The target is a bacterial DapH/DapD/GlmU-related protein.

Target sequence: MIFKIFWFLRGILYMPFFGKYKFPSYIGKPVYIGNFHRIFISKRVRIFPGSRIEVVDDESSILFEENISIGQNFHITSGGQLIIGKDTTIAENVMITNIDHEYKEIGVHILKQPLIVKETKIGENCFIGFGAVIQAGTILGNHCIVGF

Starting minibinder: STLSYDEDENKAVVTDDEGVSVFKADKKKRRNIMTMDGEEYVVRQDDKNPNRLIVVFPDGEEAVIQ

The two are predicted to dock like this:
């Protein structure tokens, strides 16, 4: 309880910068948050320390629906509209993205080729296990359990 | 310590053995006002590093928190 009061306060102090932030959510100390105003956090979103949360431009977004628990060292990057469904539990060291790279240009390094956004979604009441990587183009329905 | 929150006012009240601190969010101005012992402190995002928060003291001095 005592350590979480600081996480609640951090969330409250960040609230004016997010596109949406609803109490009683909380955020443990993050590594990095990019493009705050494109991140939308509903009620009872609980984020443990070590997160990296990034929206790559002003046309993209991440929506965390209600009652989501996220373990330590979470990484998520969005270059489109990325939604995490309500009541979903995400374990530690999970990575989620809707961004991939093209390999179509000969003689150009992969990191310099165009980015591709593939629809990526996690439905309601899912469990995403320790160390899972949710790659671009993954669409999970409701009540899914994904690997450890 | 206790924390209470008023959604309609976007206001948090933290009470501890040293007193009461009130935090009020102003989304339009992208800042918080923290009030403690009748004095106001501004909490805003660092323009050069959005992951850092700047506390502006009543006398105009600034400090960094994360």
């Amino acid at each position: 309880m005592i350590f979480k009061i600081f996480w609640f306060l951090r969330g409250i102090l960040y609230m004016p910068f997010f596109g949406k932030y609803k109490f009683p959510s909380y955020i443990g100390k993050p590594v990095y948050i990019g493009n705050f105003h494109r991140i939308f956090i509903s009620k009872r979103v609980r984020i443990f320390p070590g997160s990296r949360i990034e929206v790559v431009d002003d046309e993209s977004s991440i929506l965390f629906e209600e009652n989501i628990s996220i373990g330590q060292n979470f990484h998520i990057t969005s270059g489109g509209q990325l939604i995490i469904g309500k009541d979903t539990t995400i374990a530690e060291n999970v990575m989620i993205t809707n961004i991939d790279h093209e390999y179509k240009e000969i003689g150009v390094h992969i990191l310099k080729q165009p980015l591709i956004v593939k629809e990526t979604k996690i439905g309601e009441n899912c469990f995403i296990g320790f160390g899972a990587v949710i790659q671009a183009g993954t669409i999970l329905g409701n009540h899914c359990i994904v690997g450890f | 310590s206790t924390l209470s929150y008023d959604e309609d006012e976007n206001k948090a009240v933290v009470t501890d053995d040293e007193g009461v601190s009130v935090f009020k969010a102003d989304k339009k101005k992208r800042r918080n006002i923290m009030t403690m012992d009748g004095e106001e402190y501004v909490v805003r995002q660092d323009d050069k590093n959005p992951n850092r928060l700047i506390v502006v003291f009543p006398d105009g001095e600034e400090a960094v928190i994360q």

All structures and binding outcomes here are computed predictions, not measurements.

The first design swaps binder asparagine 10 to glutamate and asparagine 32 to leucine. Asn10 rests against target Met15, while Asn32 contacts target Leu13 and Pro16 and hydrogen-bonds to the Leu13 backbone. The modelled interaction is about unchanged, so the starting design remains the parent, the best so far. Leu32 adds target Ile12 but gives up the hydrogen bond, and Glu10 only grazes Met15. Gains and losses may cancel.

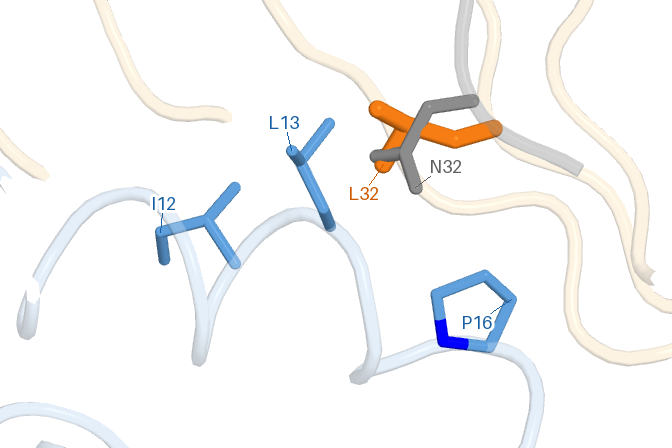
Asparagine 32 to leucine beside target Ile12, Leu13 and Pro16, with the old side chain gray, the new one orange and the target blue. Only one of the repeated predictions is pictured each time, with dashes for its possible hydrogen bonds; some don't hold up in repeat predictions, and the text doesn't count them.

Next come leucine 3 to phenylalanine, asparagine 51 to leucine and glutamine 66 to leucine. On the target, Leu3 touches Ile5, Phe8 and Phe23; Asn51 touches Tyr32 and Ile33, hydrogen-bonding to the latter's backbone; Gln66 brushes Arg10 and Lys29. The modelled interaction gets stronger, and this becomes the parent. Phe3 trades target Ile5 for Leu9. Leu51 adds target Pro30 and Phe36, with a backbone hydrogen bond to Tyr14 replacing the old one, and Leu66 lies against target Arg10, Leu13 and Tyr14. Covering more hydrophobic surface probably helps, though no single swap can be credited.

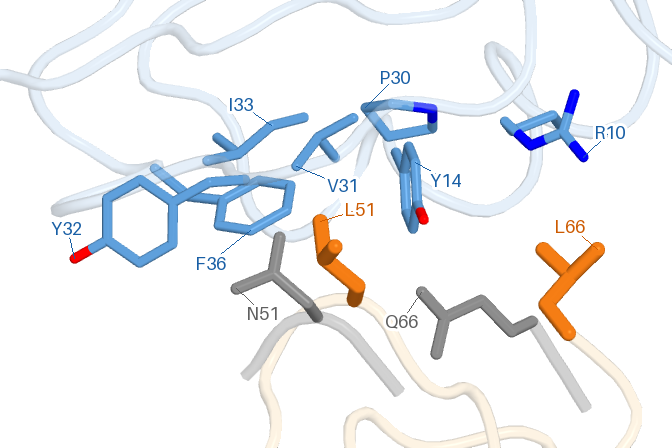
Asparagine 51 to leucine and glutamine 66 to leucine, with target Arg10, Tyr14, Pro30, Tyr32, Ile33 and Phe36.

The third design swaps lysine 27 to tyrosine, leucine 53 to tryptophan and leucine 66 to valine. Lys27 contacts target Pro16 and hydrogen-bonds to the backbones of Phe18 and Gly19. Leu53 sits on target Leu13, Tyr14 and Phe17, and Leu66 shares the first two and touches Arg10. The modelled interaction is far weaker, with no reliable pose from which to read contacts. Lost hydrogen bonds or crowding by tryptophan could be responsible.

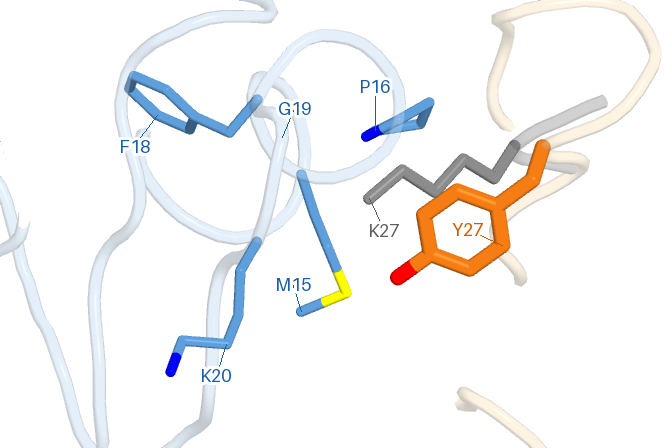
Lysine 27 to tyrosine near target Pro16, Phe18 and Gly19.

Leucine 53 to tryptophan is then paired with glutamine 45 to tyrosine. Both original residues touch target Phe17. Again the modelled interaction weakens greatly, and the binder cannot be placed confidently. Two bulky rings may not fit around one phenylalanine.

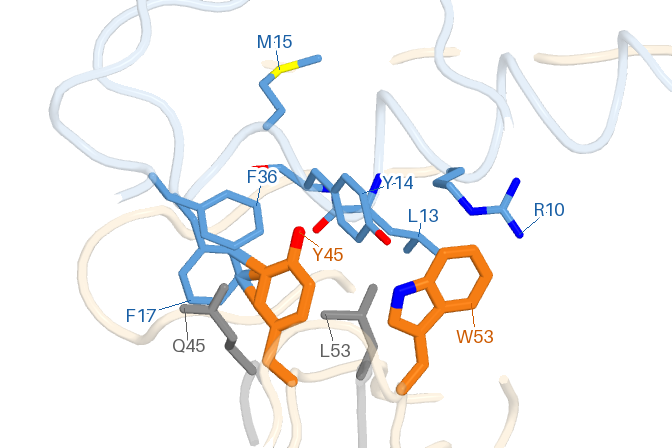
Leucine 53 to tryptophan and glutamine 45 to tyrosine around target Leu13, Tyr14 and Phe17.

Another design takes asparagine 32 to phenylalanine and leucine 53 to phenylalanine, two positions that meet at target Leu13. A much weaker modelled interaction results, with an uncertain pose. This stretch of target helix is hydrophobic, so the trouble is more likely shape than chemistry.

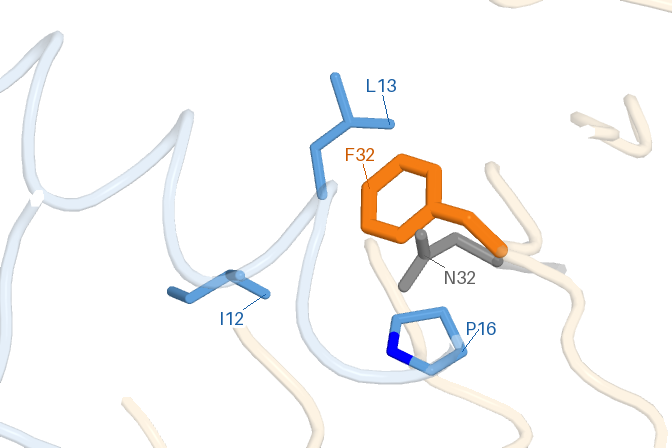
Asparagine 32 to phenylalanine beside target Ile12, Leu13 and Pro16.

The sixth design swaps tyrosine 5 to tryptophan, alanine 25 to lysine and arginine 30 to leucine. On the target, Tyr5 covers Ile12, Met15 and Phe23, Ala25 touches Pro16, and Arg30 lies along Phe17. The modelled interaction gets far weaker, and no dependable pose emerges. A long, charged lysine may fit poorly against the proline, but the other swaps could matter as much.

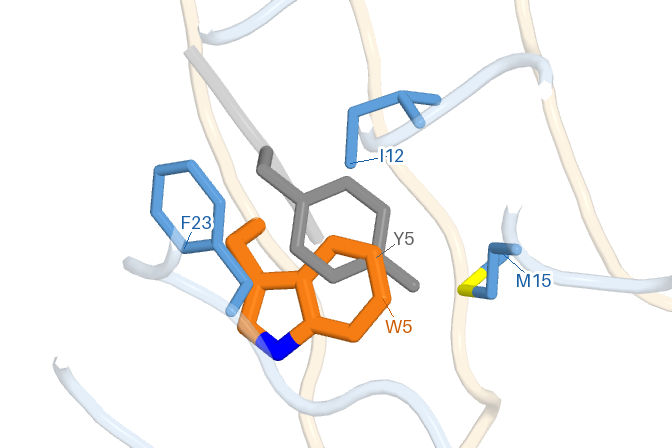
Tyrosine 5 to tryptophan near target Ile12, Met15 and Phe23.

Phenylalanine 3 to methionine comes with arginine 30 to lysine and arginine 31 to glutamate. Phe3 contacts target Phe8, Leu9 and Phe23, Arg30 contacts Phe17, and Arg31 skims Pro16 and Phe17. This time the modelled interaction is weaker. All three replacements keep the same neighbours, so the contacts do not explain it. Phenylalanine and arginine both have flat groups that may suit aromatic partners better.

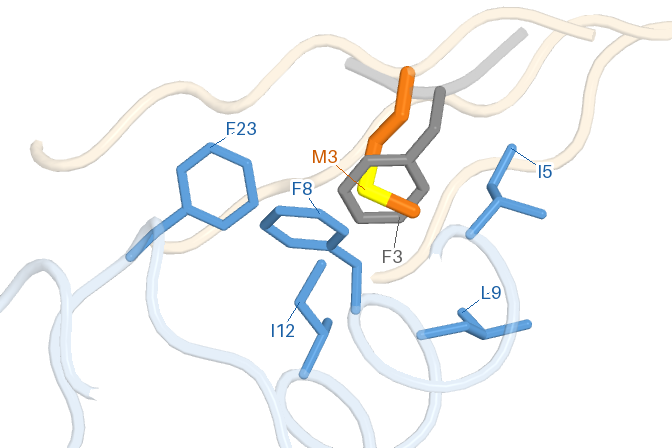
Phenylalanine 3 to methionine with target Phe8, Leu9 and Phe23.

The next swaps are arginine 31 to lysine, methionine 36 to tyrosine and leucine 53 to isoleucine. Arg31 is peripheral and Met36 has no lasting target contact, whereas Leu53 touches target Leu13, Tyr14 and Phe17. The modelled interaction weakens, and the pose is unreliable. Isoleucine matches leucine in size but branches nearer the backbone, which may spoil the fit.

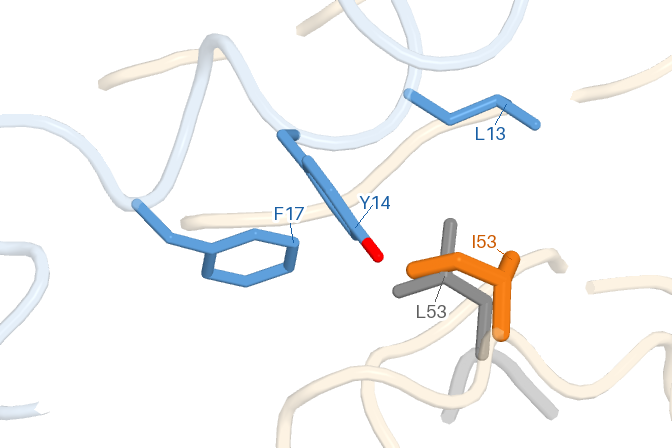
Leucine 53 to isoleucine with target Leu13, Tyr14 and Phe17.

The ninth design swaps glutamate 7 to phenylalanine, aspartate 26 to methionine and proline 50 to lysine. Glu7 grazes target Phe23, Asp26 grazes Pro16, and Pro50 sits against Phe36. The modelled interaction becomes much weaker, without a trustworthy pose. Losing the rigid proline might loosen the loop that carries binder Leu51.

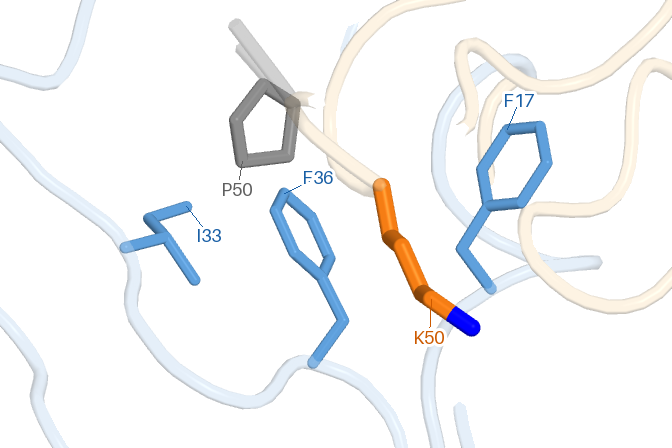
Proline 50 to lysine, laid onto the parent's pose, near target Phe17, Ile33 and Phe36.

Alanine 12 to aspartate accompanies arginine 30 to lysine. Ala12 lightly touches target Ile12, and Arg30 rests on Phe17. The result is a weaker modelled interaction and an uncertain placement. A charge beside isoleucine could be costly, although Lys30 is also a suspect, having now appeared in two weaker designs.

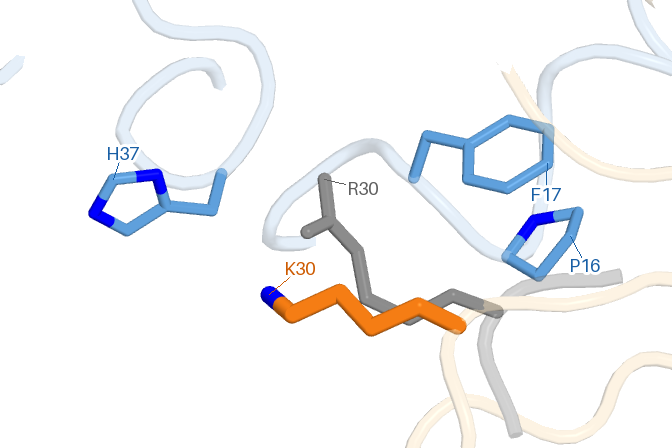
Arginine 30 to lysine near target Pro16, Phe17 and His37.

Next are leucine 51 to phenylalanine and isoleucine 65 to valine. Leu51 nestles among target Pro30, Tyr32, Ile33 and Phe36, and Ile65 brushes Leu13. The modelled interaction gets weaker. Phe51 adds target Val31 but loses the hydrogen bond to Tyr14, and Val65 makes no consistent contact. Binder Pro50 also leaves target Phe36, and binder Asn32 leaves Pro16, suggesting that the binder shifts to accommodate the ring.

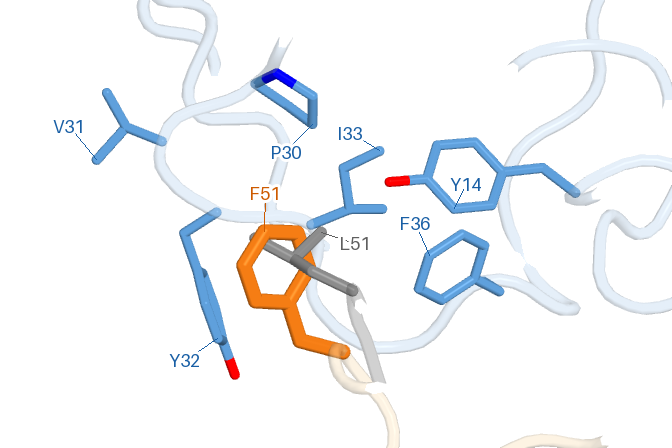
Leucine 51 to phenylalanine among target Tyr14, Pro30, Val31, Tyr32, Ile33 and Phe36.

The twelfth design combines alanine 25 to glycine with asparagine 32 to leucine. Both old residues touch target Pro16, and Asn32 also hydrogen-bonds to the Leu13 backbone. The modelled interaction gets far stronger, making this the parent. Leu32 lies on target Leu13 and Pro16, while Gly25 only skims Met15 and Pro16. Binder Phe3 and Phe23 gain target Ile12, and binder Glu7 forms a salt bridge with target Lys22, though a few other contacts lapse. Leu32 brought no gain alongside Glu10, so perhaps removing the alanine methyl lets the binder settle closer, or Glu10 masked a benefit.

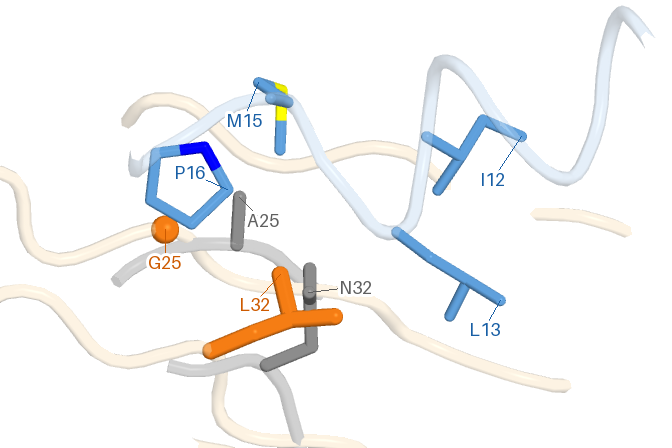
Asparagine 32 to leucine and alanine 25 to glycine beside target Ile12, Leu13, Met15 and Pro16.

Lysine 28 to glutamate and glutamate 61 to serine alter two residues without regular target contacts. The modelled interaction strengthens, and both swaps carry into the new parent. Neither replacement engages the target, but binder Ile65 now sits on target Leu13, and binder Lys27 leaves Pro16. The effect is presumably indirect, and the contacts give no clear cause.

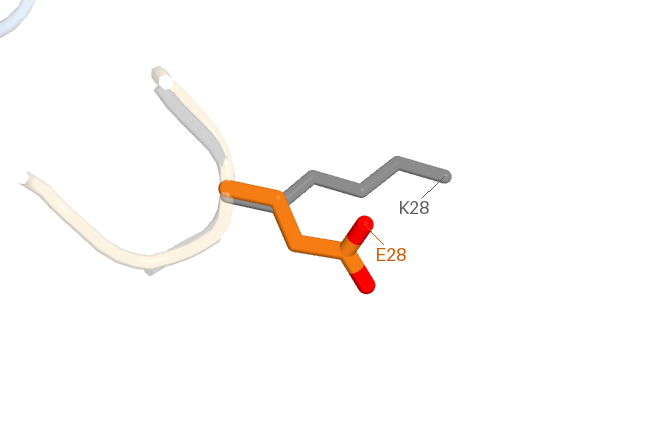
Lysine 28 to glutamate, with no target residue close enough to draw.

The following design swaps phenylalanine 3 to valine and asparagine 10 to methionine. Phe3 spans target Phe8, Ile12 and Phe23, while Asn10 now just brushes Met15. The modelled interaction is weaker. Met10 gains a hold on target Met15 and Pro16, but Val3 keeps only Phe8. As with methionine earlier, the ring at position 3 seems hard to replace.

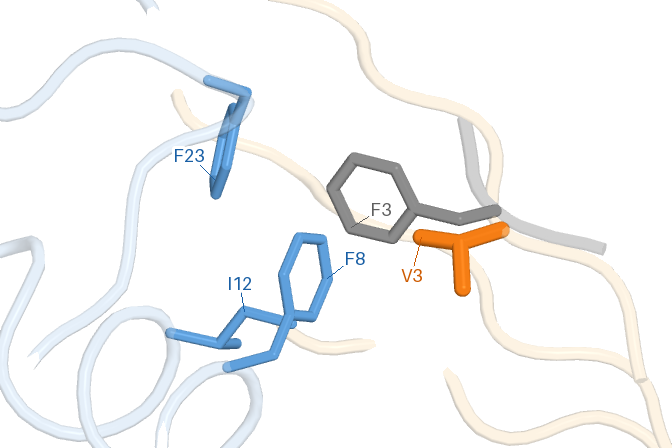
Phenylalanine 3 to valine with target Phe8, Ile12 and Phe23.

Glutamine 45 to threonine, leucine 51 to phenylalanine and leucine 53 to asparagine come together. Gln45 and Leu53 flank target Phe17, and Leu51 contacts the target region around Ile33. The modelled interaction weakens sharply, leaving no credible pose. Asparagine puts a polar amide against a hydrophobic patch, a plausible cost, and Phe51 has appeared in a weaker design before.

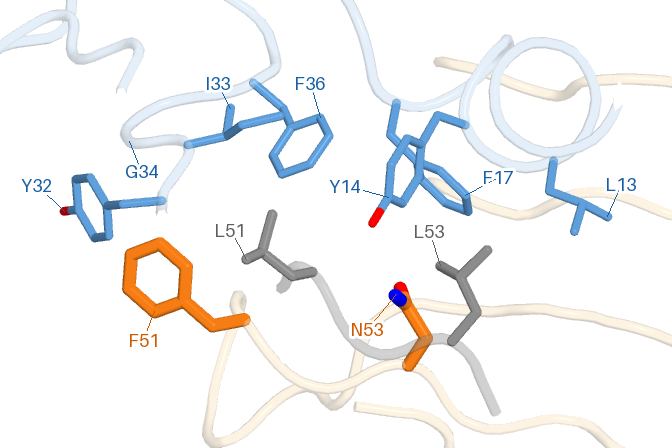
Leucine 51 to phenylalanine and leucine 53 to asparagine, laid onto the parent's pose, near target Leu13, Tyr14, Phe17, Ile33 and Phe36.

Another design swaps valine 14 to phenylalanine and arginine 31 to methionine. Val14 grazes target Ile12, and Arg31 grazes Pro16 and Phe17. The modelled interaction gets weaker. Phe14 finds no stable partner and Met31 stays marginal, so the added hydrophobicity buys no new contact. Why it should hurt is unclear.

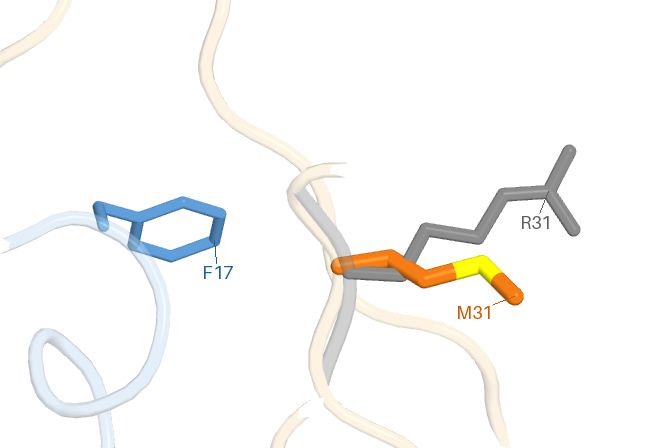
Arginine 31 to methionine near target Phe17.

Leucine 51 to methionine is paired with isoleucine 65 to alanine. Leu51 touches target Pro30, Tyr32, Ile33 and Phe36, and Ile65 rests on Leu13. A weaker modelled interaction follows. Met51 keeps those contacts and the Tyr14 hydrogen bond and adds target Val31, whereas Ala65 loses Leu13. That loss is the visible suspect, though methionine's flexibility may also count.

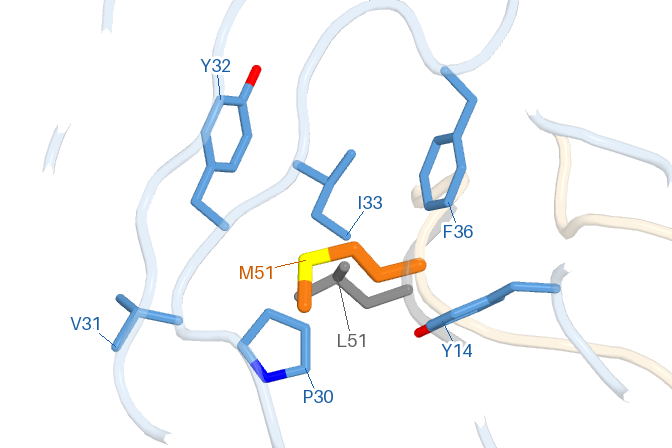
Leucine 51 to methionine among target Tyr14, Pro30, Val31, Tyr32, Ile33 and Phe36.

The best design overall is the thirteenth, carrying Phe3, Gly25, Glu28, Leu32, Leu51, Ser61 and Leu66. Its modelled interaction is far stronger than the starting design's, and its interface is predicted with confidence.

Final sequence: STFSYDEDENKAVVTDDEGVSVFKGDKEKRRLIMTMDGEEYVVRQDDKNPLRLIVVFPDGSEAVIL

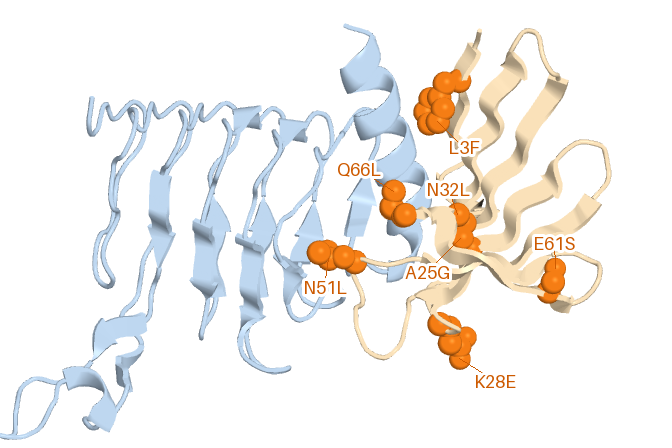
The final complex, with the target pale blue, the binder pale orange and the side chains that differ from the start as orange spheres.

The predictions favor a binder that covers the target's hydrophobic helical face, from Phe8 to Phe17, with closely fitting side chains. Binder Phe3, Tyr5 and Phe23 provide aromatic cover for target Phe8, Ile12, Met15 and Phe23. Binder Leu32, Leu53, Ile65 and Leu66 surround target Leu13, with glycine at 25 accompanying Leu32. Binder Pro50 and Leu51 meet target Phe36, and Leu51 extends to Pro30, Tyr32 and Ile33. The polar residues worth keeping are binder Arg30 and Gln45 at target Phe17, Lys27 at the Gly19 backbone, and Glu7 opposite Lys22.

The predictions argue against replacing binder Leu53 or Arg30, shrinking Phe3 or Ile65, and adding aromatic bulk at 32, 45 or 51. Each warning rests on designs with several swaps, so it is a tendency. On this surface, fit appears to matter more than size or hydrophobicity alone.